Substitutions in a nanobody against an OmpA-like domain

The target is an OmpA-like domain-containing protein from Alphaproteobacteria, possibly a single domain of it: MSYMALFAAGSPQLIGDGQVKAAANAFLGKSCNGICRGEWPGQVFVMTHTDSVEASRNGMALSRMRAQSVKRMLVEMGVPEDRVVTLTFTDQKPLAKNAPAETNRRVEISFQVPRN

The starting binder is a nanobody of 118 residues: EVQLQASGGGLVQPGGSLRLSCAASGIVSSIKYISWYRQAPGKQREVVATIMSDGSAGYQDSVEGRFTISRDMAKNTVYLQMNSLKPEDTAVYFCNAQLRSGPGLSYWGQGTQVTVSS

The two are predicted to dock like this:
Amino acid sequence: MSYMALFAAGSPQLIGDGQVKAAANAFLGKSCNGICRGEWPGQVFVMTHTDSVEASRNGMALSRMRAQSVKRMLVEMGVPEDRVVTLTFTDQKPLAKNAPAETNRRVEISFQVPRN
Amino acid sequence: EVQLQASGGGLVQPGGSLRLSCAASGIVSSIKYISWYRQAPGKQREVVATIMSDGSAGYQDSVEGRFTISRDMAKNTVYLQMNSLKPEDTAVYFCNAQLRSGPGLSYWGQGTQVTVSS
Repeated sequence: MSYMALFAAGSPQLIGDGQVKAAANAFLGKSCNGICRGEWPGQVFVMTHTDSVEASRNGMALSRMRAQSVKRMLVEMGVPEDRVVTLTFTDQKPLAKNAPAETNRRVEISFQVPRN
Repeated sequence: EVQLQASGGGLVQPGGSLRLSCAASGIVSSIKYISWYRQAPGKQREVVATIMSDGSAGYQDSVEGRFTISRDMAKNTVYLQMNSLKPEDTAVYFCNAQLRSGPGLSYWGQGTQVTVSS
């Protein structure tokens, strides 16, 4: 399962939080599309990115603030804090060569199962 | 299906460097991203770095600035360059290949031990 949301330029503020809320509901088993499972047994990765202008200024700090903002939202919705793993990316390669800068100002949320 | 072979671990002093390698074989086009995990004694396995198929790389805060994940596309090999090593980096390191087909569909390499003497 994979979710994506965008940030305002130079800011940890989400343009829209619907996908983050959907990810929290899916993790908690509150959304069911054909197969109902309880709470996700694994981790959720919060992978935040910057555009190239942000990367050249304070991109790692910004990407870290974005990750913490999304993590806080997931935890406020009931996702256990120790199951939220943040990974910070900067603009090393955009999603597509000619994609607008705004599409690189993003979070990708992915569900993972650790090895037992 | 995918096979992963991790190598490059060893014993180093604090401040030292090591480079880990994760060679991928099989149906490598099925890989969405490759991650390095580590597991210290008595701790849960944790991700430290991820490289996506487009080459973008992300890091846990505790290793950011010290570790660099990269790949050689010709060799289908992912590297973890570990600099400024600290005793808390002591762990068994594993590589993992997450498949495009969905969560929980992944392959693990064998672990390689990294020991940073205190």

The site centres on the target's strands, which present hydrophobic F45, M47, V85, L87, F89 and F111 among polar Q43, T88, S110 and Q112. It extends to helix residues M60 and R64 and to loop residues including W40, K93, V113 and R115. Numbering is sequential along each chain and follows no antibody scheme. All structures and binding changes described here are computed predictions, and none is measured. Each step is made on the best design so far, called the current lead.

Step 1 is Y33R in CDR1, and in this variant the binder's predicted hold on the target is far stronger. The starting design has no reliable placement, whereas R33 now lies against target F45 and hydrogen bonds to target S110 and Q112. Arginine plausibly suits this mixed patch because it can rest along an aromatic ring while its tip donates hydrogen bonds. The variant becomes the current lead.

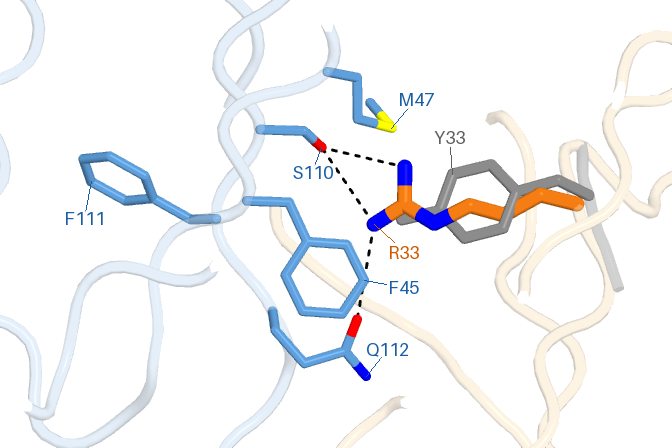
Y33R near target F45, S110 and Q112, with the old side chain gray, the new one orange and target residues blue. These views use one predicted model apiece and draw its polar contacts as dashes; a bond that most other predictions lack is treated as absent in the text.

Once step 2 introduces D54S and G58W in CDR2 and N96E in CDR3, the nanobody is predicted to be a far weaker binder. In the lead, D54 rests on target K93, G58 grazes target L87, T88 and F89, and N96 is marginally in contact with target Q112. The variant cannot be placed reliably. Tryptophan may be too bulky so close to the strand, but its effect is not isolated. None of these is kept.

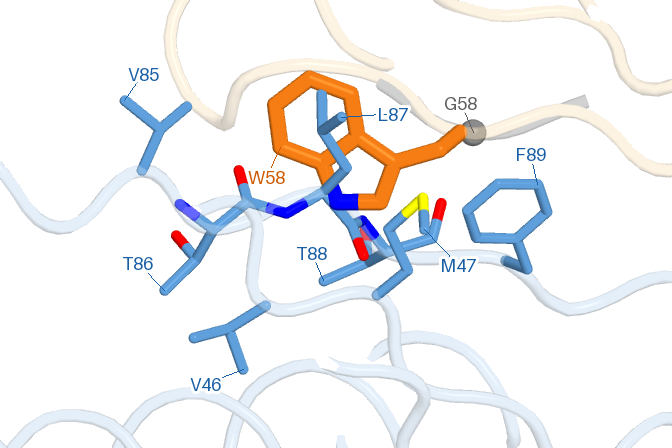
G58W overlaid on the earlier design's pose, beside target L87, T88 and F89.

In step 3, it would seem that R33W leaves predicted affinity lower. Tryptophan sits against target M47 and S110, giving up arginine's contact with target F45 and its hydrogen bonds. Binder P103 and W108 gain contacts with target F111 and P114, respectively, while binder T50 and D54 lose target L87 and K93. The new packing apparently fails to replace what is lost, and R33 stays.

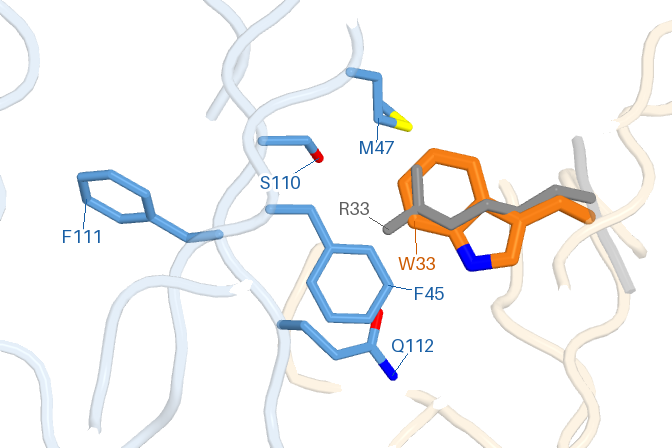
R33W among target F45, M47, S110 and Q112.

Step 4 combines K32Y in CDR1, A57T in CDR2 and Q98R in CDR3, after which computed affinity stands far below that of the current lead. The original residues make only light contact: K32 with target S2, E108 and S110, A57 with target T88 and F89, and Q98 with target F111 through V113. Every replacement is larger, so crowding is possible, but the variant has no dependable pose from which to assign a cause. The lead is unchanged.

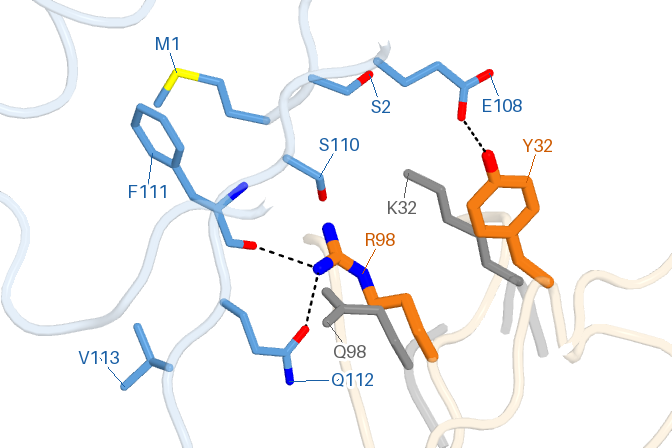
Q98R and K32Y with target S2, E108 and S110 through V113.

Consider K32R alone, in step 5. It makes essentially no difference to predicted binding. Lysine skims target S2, E108 and S110, and arginine is just as loosely associated with target M1, S2 and S110. This looks like a peripheral position where either long, positive side chain will serve. The lead keeps K32.

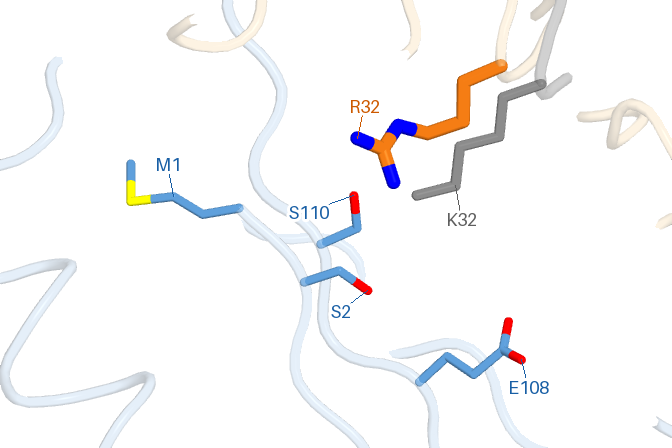
K32R near target M1, S2, E108 and S110.

With R33V in place in step 6, the modelled binder appears to underperform the current lead by a wide margin. It no longer settles into a credible pose. Valine is probably too short to cover target F45 as arginine does, and its side chain cannot hydrogen bond to target S110 or Q112. Together with the tryptophan result, this suggests that hydrophobicity alone is insufficient here. R33 is retained.

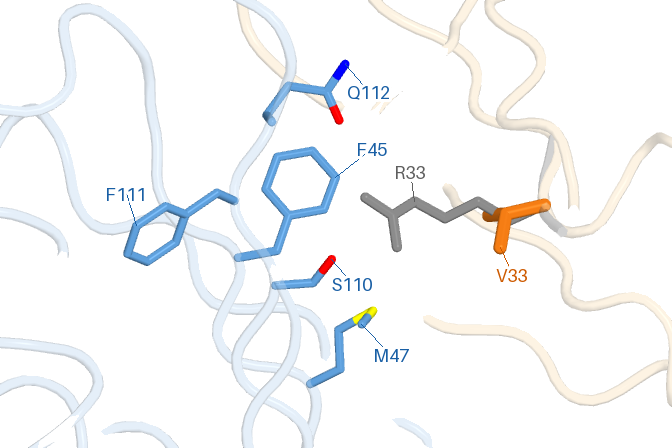
R33V overlaid on the earlier design's pose, with target F45, S110 and Q112.

In the step 7 variant, carrying T50V in CDR2 and L105V in CDR3, the predicted hold on the target is stronger. V50 meets target L87 and F89 just as threonine does, but replaces a hydroxyl with a methyl group, which may better suit these nonpolar partners. V105 gives up leucine's faint contact with target V113. Elsewhere, binder P103 settles against target F111, and binder D54 and S56 leave target K93. Neither substitution can be credited alone, and both enter the new lead.

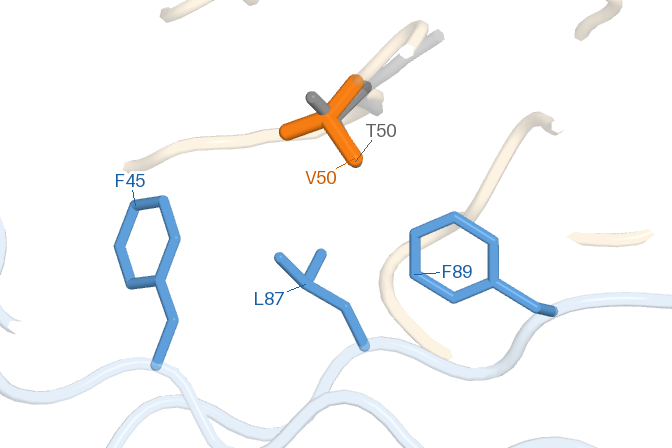
T50V beside target F45, L87 and F89.

Once D54G in CDR2 and P103R and S106K in CDR3 are introduced in step 8, the nanobody becomes a weaker binder in the prediction. Position 54 has no persistent contact before or after. P103 lies against target W40 and F111 and shares a backbone hydrogen bond with target V113, whereas R103 only brushes V113. K106 loses serine's contact with that same valine, although binder W108 gains target R115. Long, charged side chains probably fit this hydrophobic patch poorly, though the effects are not separated. All are dropped.

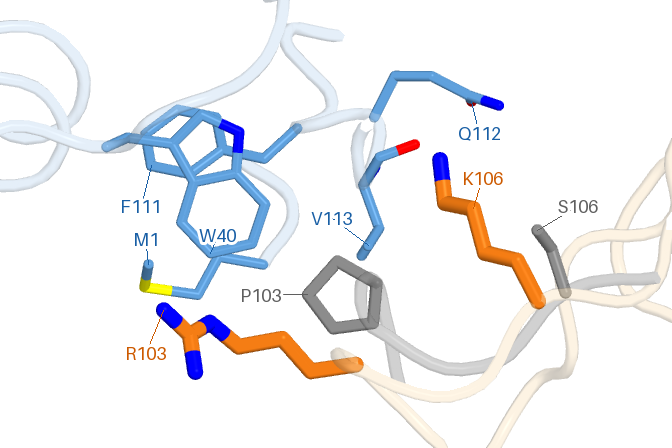
P103R and S106K near target W40, F111 and V113.

Step 9 joins R33V with Y59Q in CDR2 and S106E, which would seem to leave computed affinity far lower. In the lead, R33 engages target F45, S110 and Q112, the Y59 backbone bonds to target T88, and S106 rests on target V113. The variant has no trustworthy placement. R33V could account for this, given step 6, so little is learned about its companions. The lead stands.

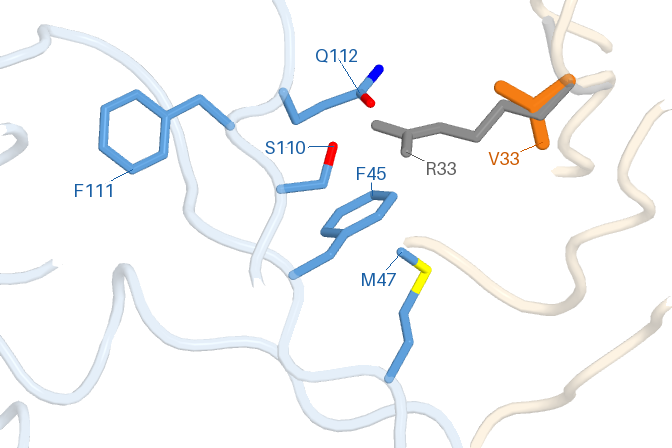
R33V superimposed on the earlier design's pose, among target F45, M47, S110 and Q112.

Predicted affinity after Y59F, in step 10, stands about level with that of the current lead. Both residues hydrogen bond to target T88 through their backbone, including a main-chain pairing of the kind found between strands. Those bonds do not involve the tyrosine hydroxyl, which likely explains why its removal matters little. Y59 remains.

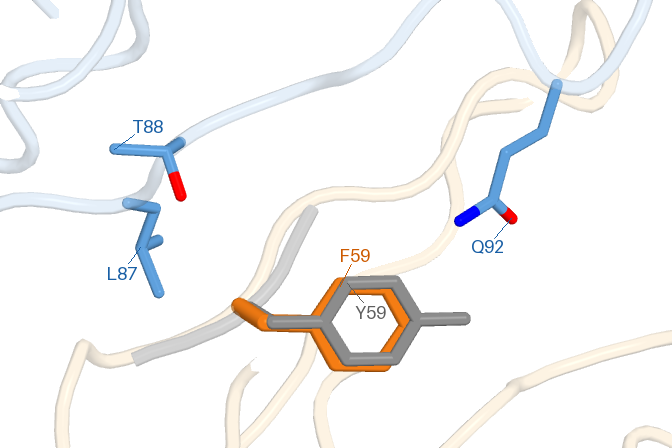
Y59F alongside target L87, T88 and Q92.

Take Q98Y, in step 11. It hurts predicted binding. Glutamine sits at the fringe of target F111, Q112 and V113, while tyrosine presses on Q112 and hydrogen bonds to the F111 backbone. However, binder V50 loses target F89 and binder P103 loses target F111. The ring may gain its local contacts by disturbing hydrophobic packing elsewhere, and it is not carried forward.

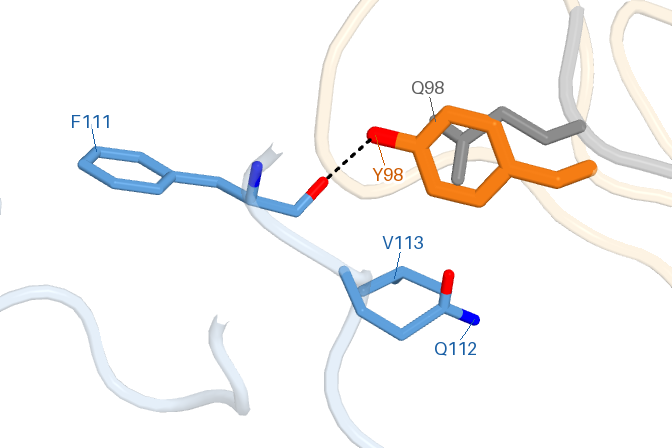
Q98Y with target F111, Q112 and V113.

With D54S and A57G in CDR2 and G104A in CDR3 in place, the step 12 design is predicted to outbind the current lead. S54 picks up a slight contact with target K93, G57 stays as lightly associated with target T88 and F89 as alanine, and A104 grazes target V113 as well as W40. These small differences do not explain the gain, although glycine might ease the backbone's fit beside the strand. All three pass into the new lead.

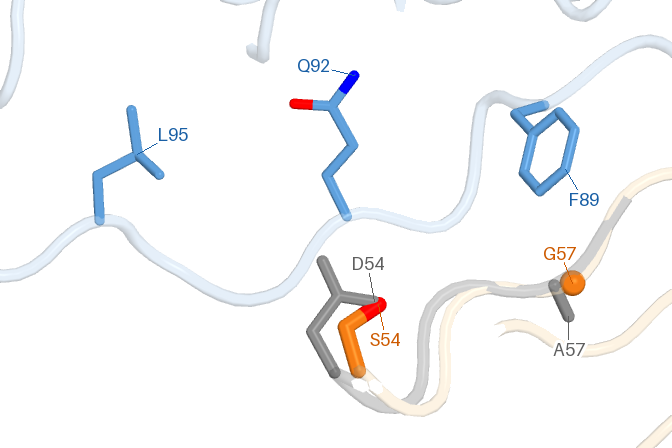
A57G and D54S near target F89, Q92 and L95.

In the A104G variant of step 13, the computed hold on the target is essentially unchanged. Either residue lightly meets target W40 and V113, and the loss of packing between binder V47 and target L87 has no evident cost. This reversal suggests that the preceding gain owes more to D54S, A57G or both. The lead keeps A104.

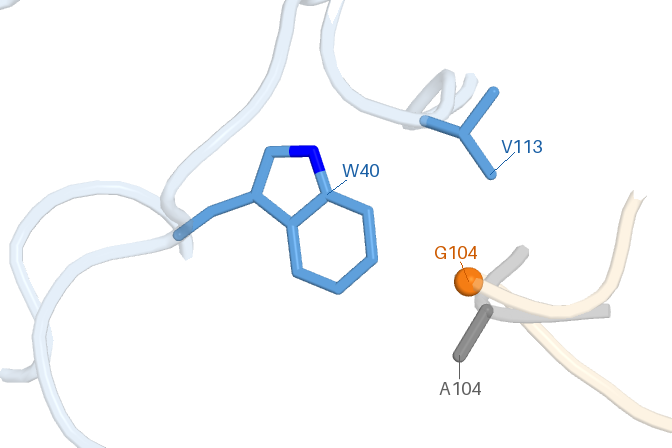
A104G beside target W40 and V113.

Once step 14 introduces V50T and G57T, the design is expected to be a far weaker binder. The lead has V50 against target L87 and F89 and G57 close to target T88 and F89, but the variant finds no reliable position. Earlier leads hold a pose with T50, whereas T57 also appears in the unplaced variant of step 4. Suspicion therefore falls on a branched side chain at 57, though it is not tested alone. Both are discarded.

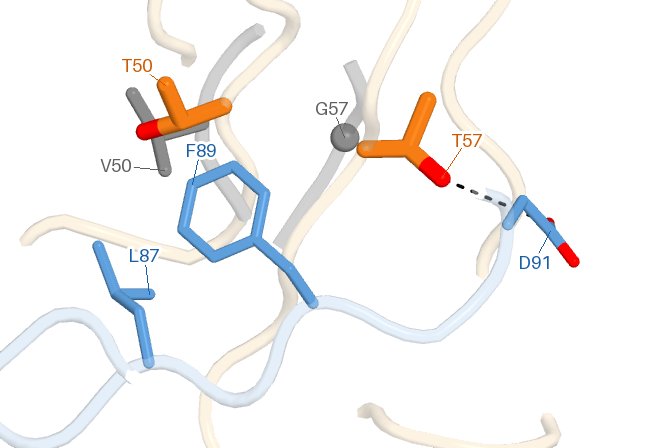
G57T and V50T with target L87, F89 and D91.

In step 15, R33Y and G57A together would seem to leave predicted affinity far lower. Tyrosine keeps the contact with target F45 and the hydrogen bonds to target S110 and Q112, but lacks the bond that arginine now makes to the target F111 backbone. A57 skims target T88, F89 and T90. Binder K32 even gains a salt bridge with target E108, while binder Y37 and P103 gain target F45 and M1. The contacts do not account for so large a loss, and either reversal may contribute. The lead retains R33 and G57.

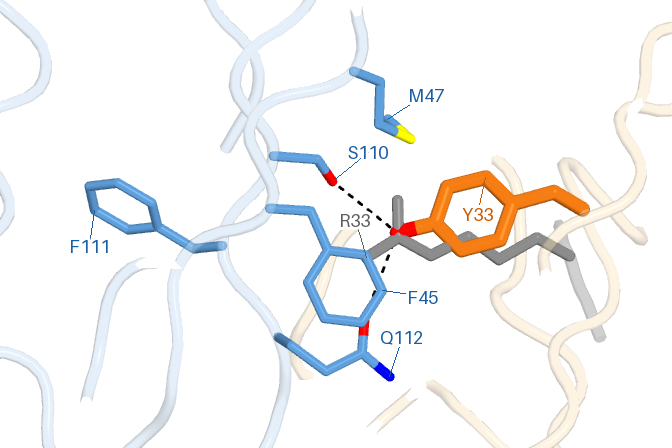
R33Y among target F45, S110, F111 and Q112.

Modelled affinity after S106Y, in step 16, stands far below that of the current lead. Serine rests on target V113, while tyrosine instead lies against target Q112 and hydrogen bonds to it. Binder R33 and Y37 both lose their bonds to that glutamine, and R33 shifts from target F45 to target M47 and a salt bridge with target E108. The ring appears to compete for target Q112 and displace its existing partners. S106 stays.

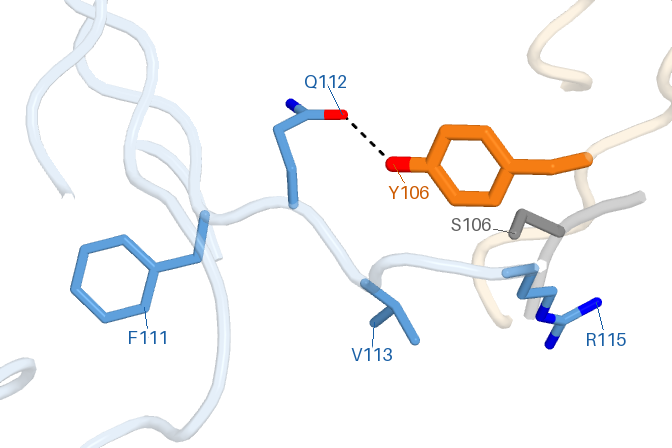
S106Y near target F111, Q112, V113 and R115.

The best design overall comes from step 12 and carries Y33R, T50V, D54S, A57G, G104A and L105V: EVQLQASGGGLVQPGGSLRLSCAASGIVSSIKRISWYRQAPGKQREVVAVIMSSGSGGYQDSVEGRFTISRDMAKNTVYLQMNSLKPEDTAVYFCNAQLRSGPAVSYWGQGTQVTVSS

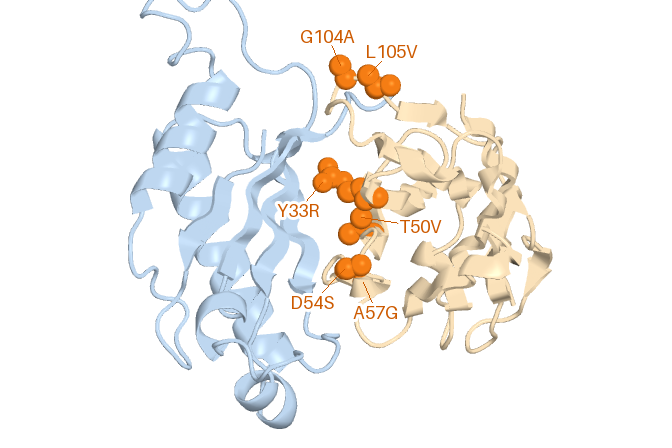
The whole final complex, with the target pale blue, the binder pale orange and side chains that differ from the start as orange spheres.

This design is predicted to bind far better than the start, with moderate confidence in its interface. Framework residues supply a good part of that interface, though none is varied here. Binder Y37 hydrogen bonds to target Q43 and Q112, binder V47 covers target F45, V85 and L87, and binder Q44 and R45 meet target R115. Binder D61 and E64 form salt bridges with target R64.

The predictions most clearly favor arginine at binder position 33, reaching across target F45 to S110, Q112 and the F111 backbone, with binder Y37, N96 and Q98 completing the polar network. In CDR2 they favor nonpolar V50 against target L87 and F89, a backbone at 59 able to pair with target T88, and the combination of small S54 and G57. In CDR3 they favor compact residues, with P103 against target W40 and F111 and S106 against target V113. Conservative substitutions at binder positions 32, 59 and 104 make little difference. The predictions disfavor valine, tryptophan or tyrosine at 33 and tyrosine at 98 or 106. On the less certain evidence of combined substitutions, they also disfavor threonine at 57, tryptophan at 58 and long, charged residues at 103 and 106. A larger side chain that adds contacts of its own tends to fare worse in these models when existing contacts are lost in exchange.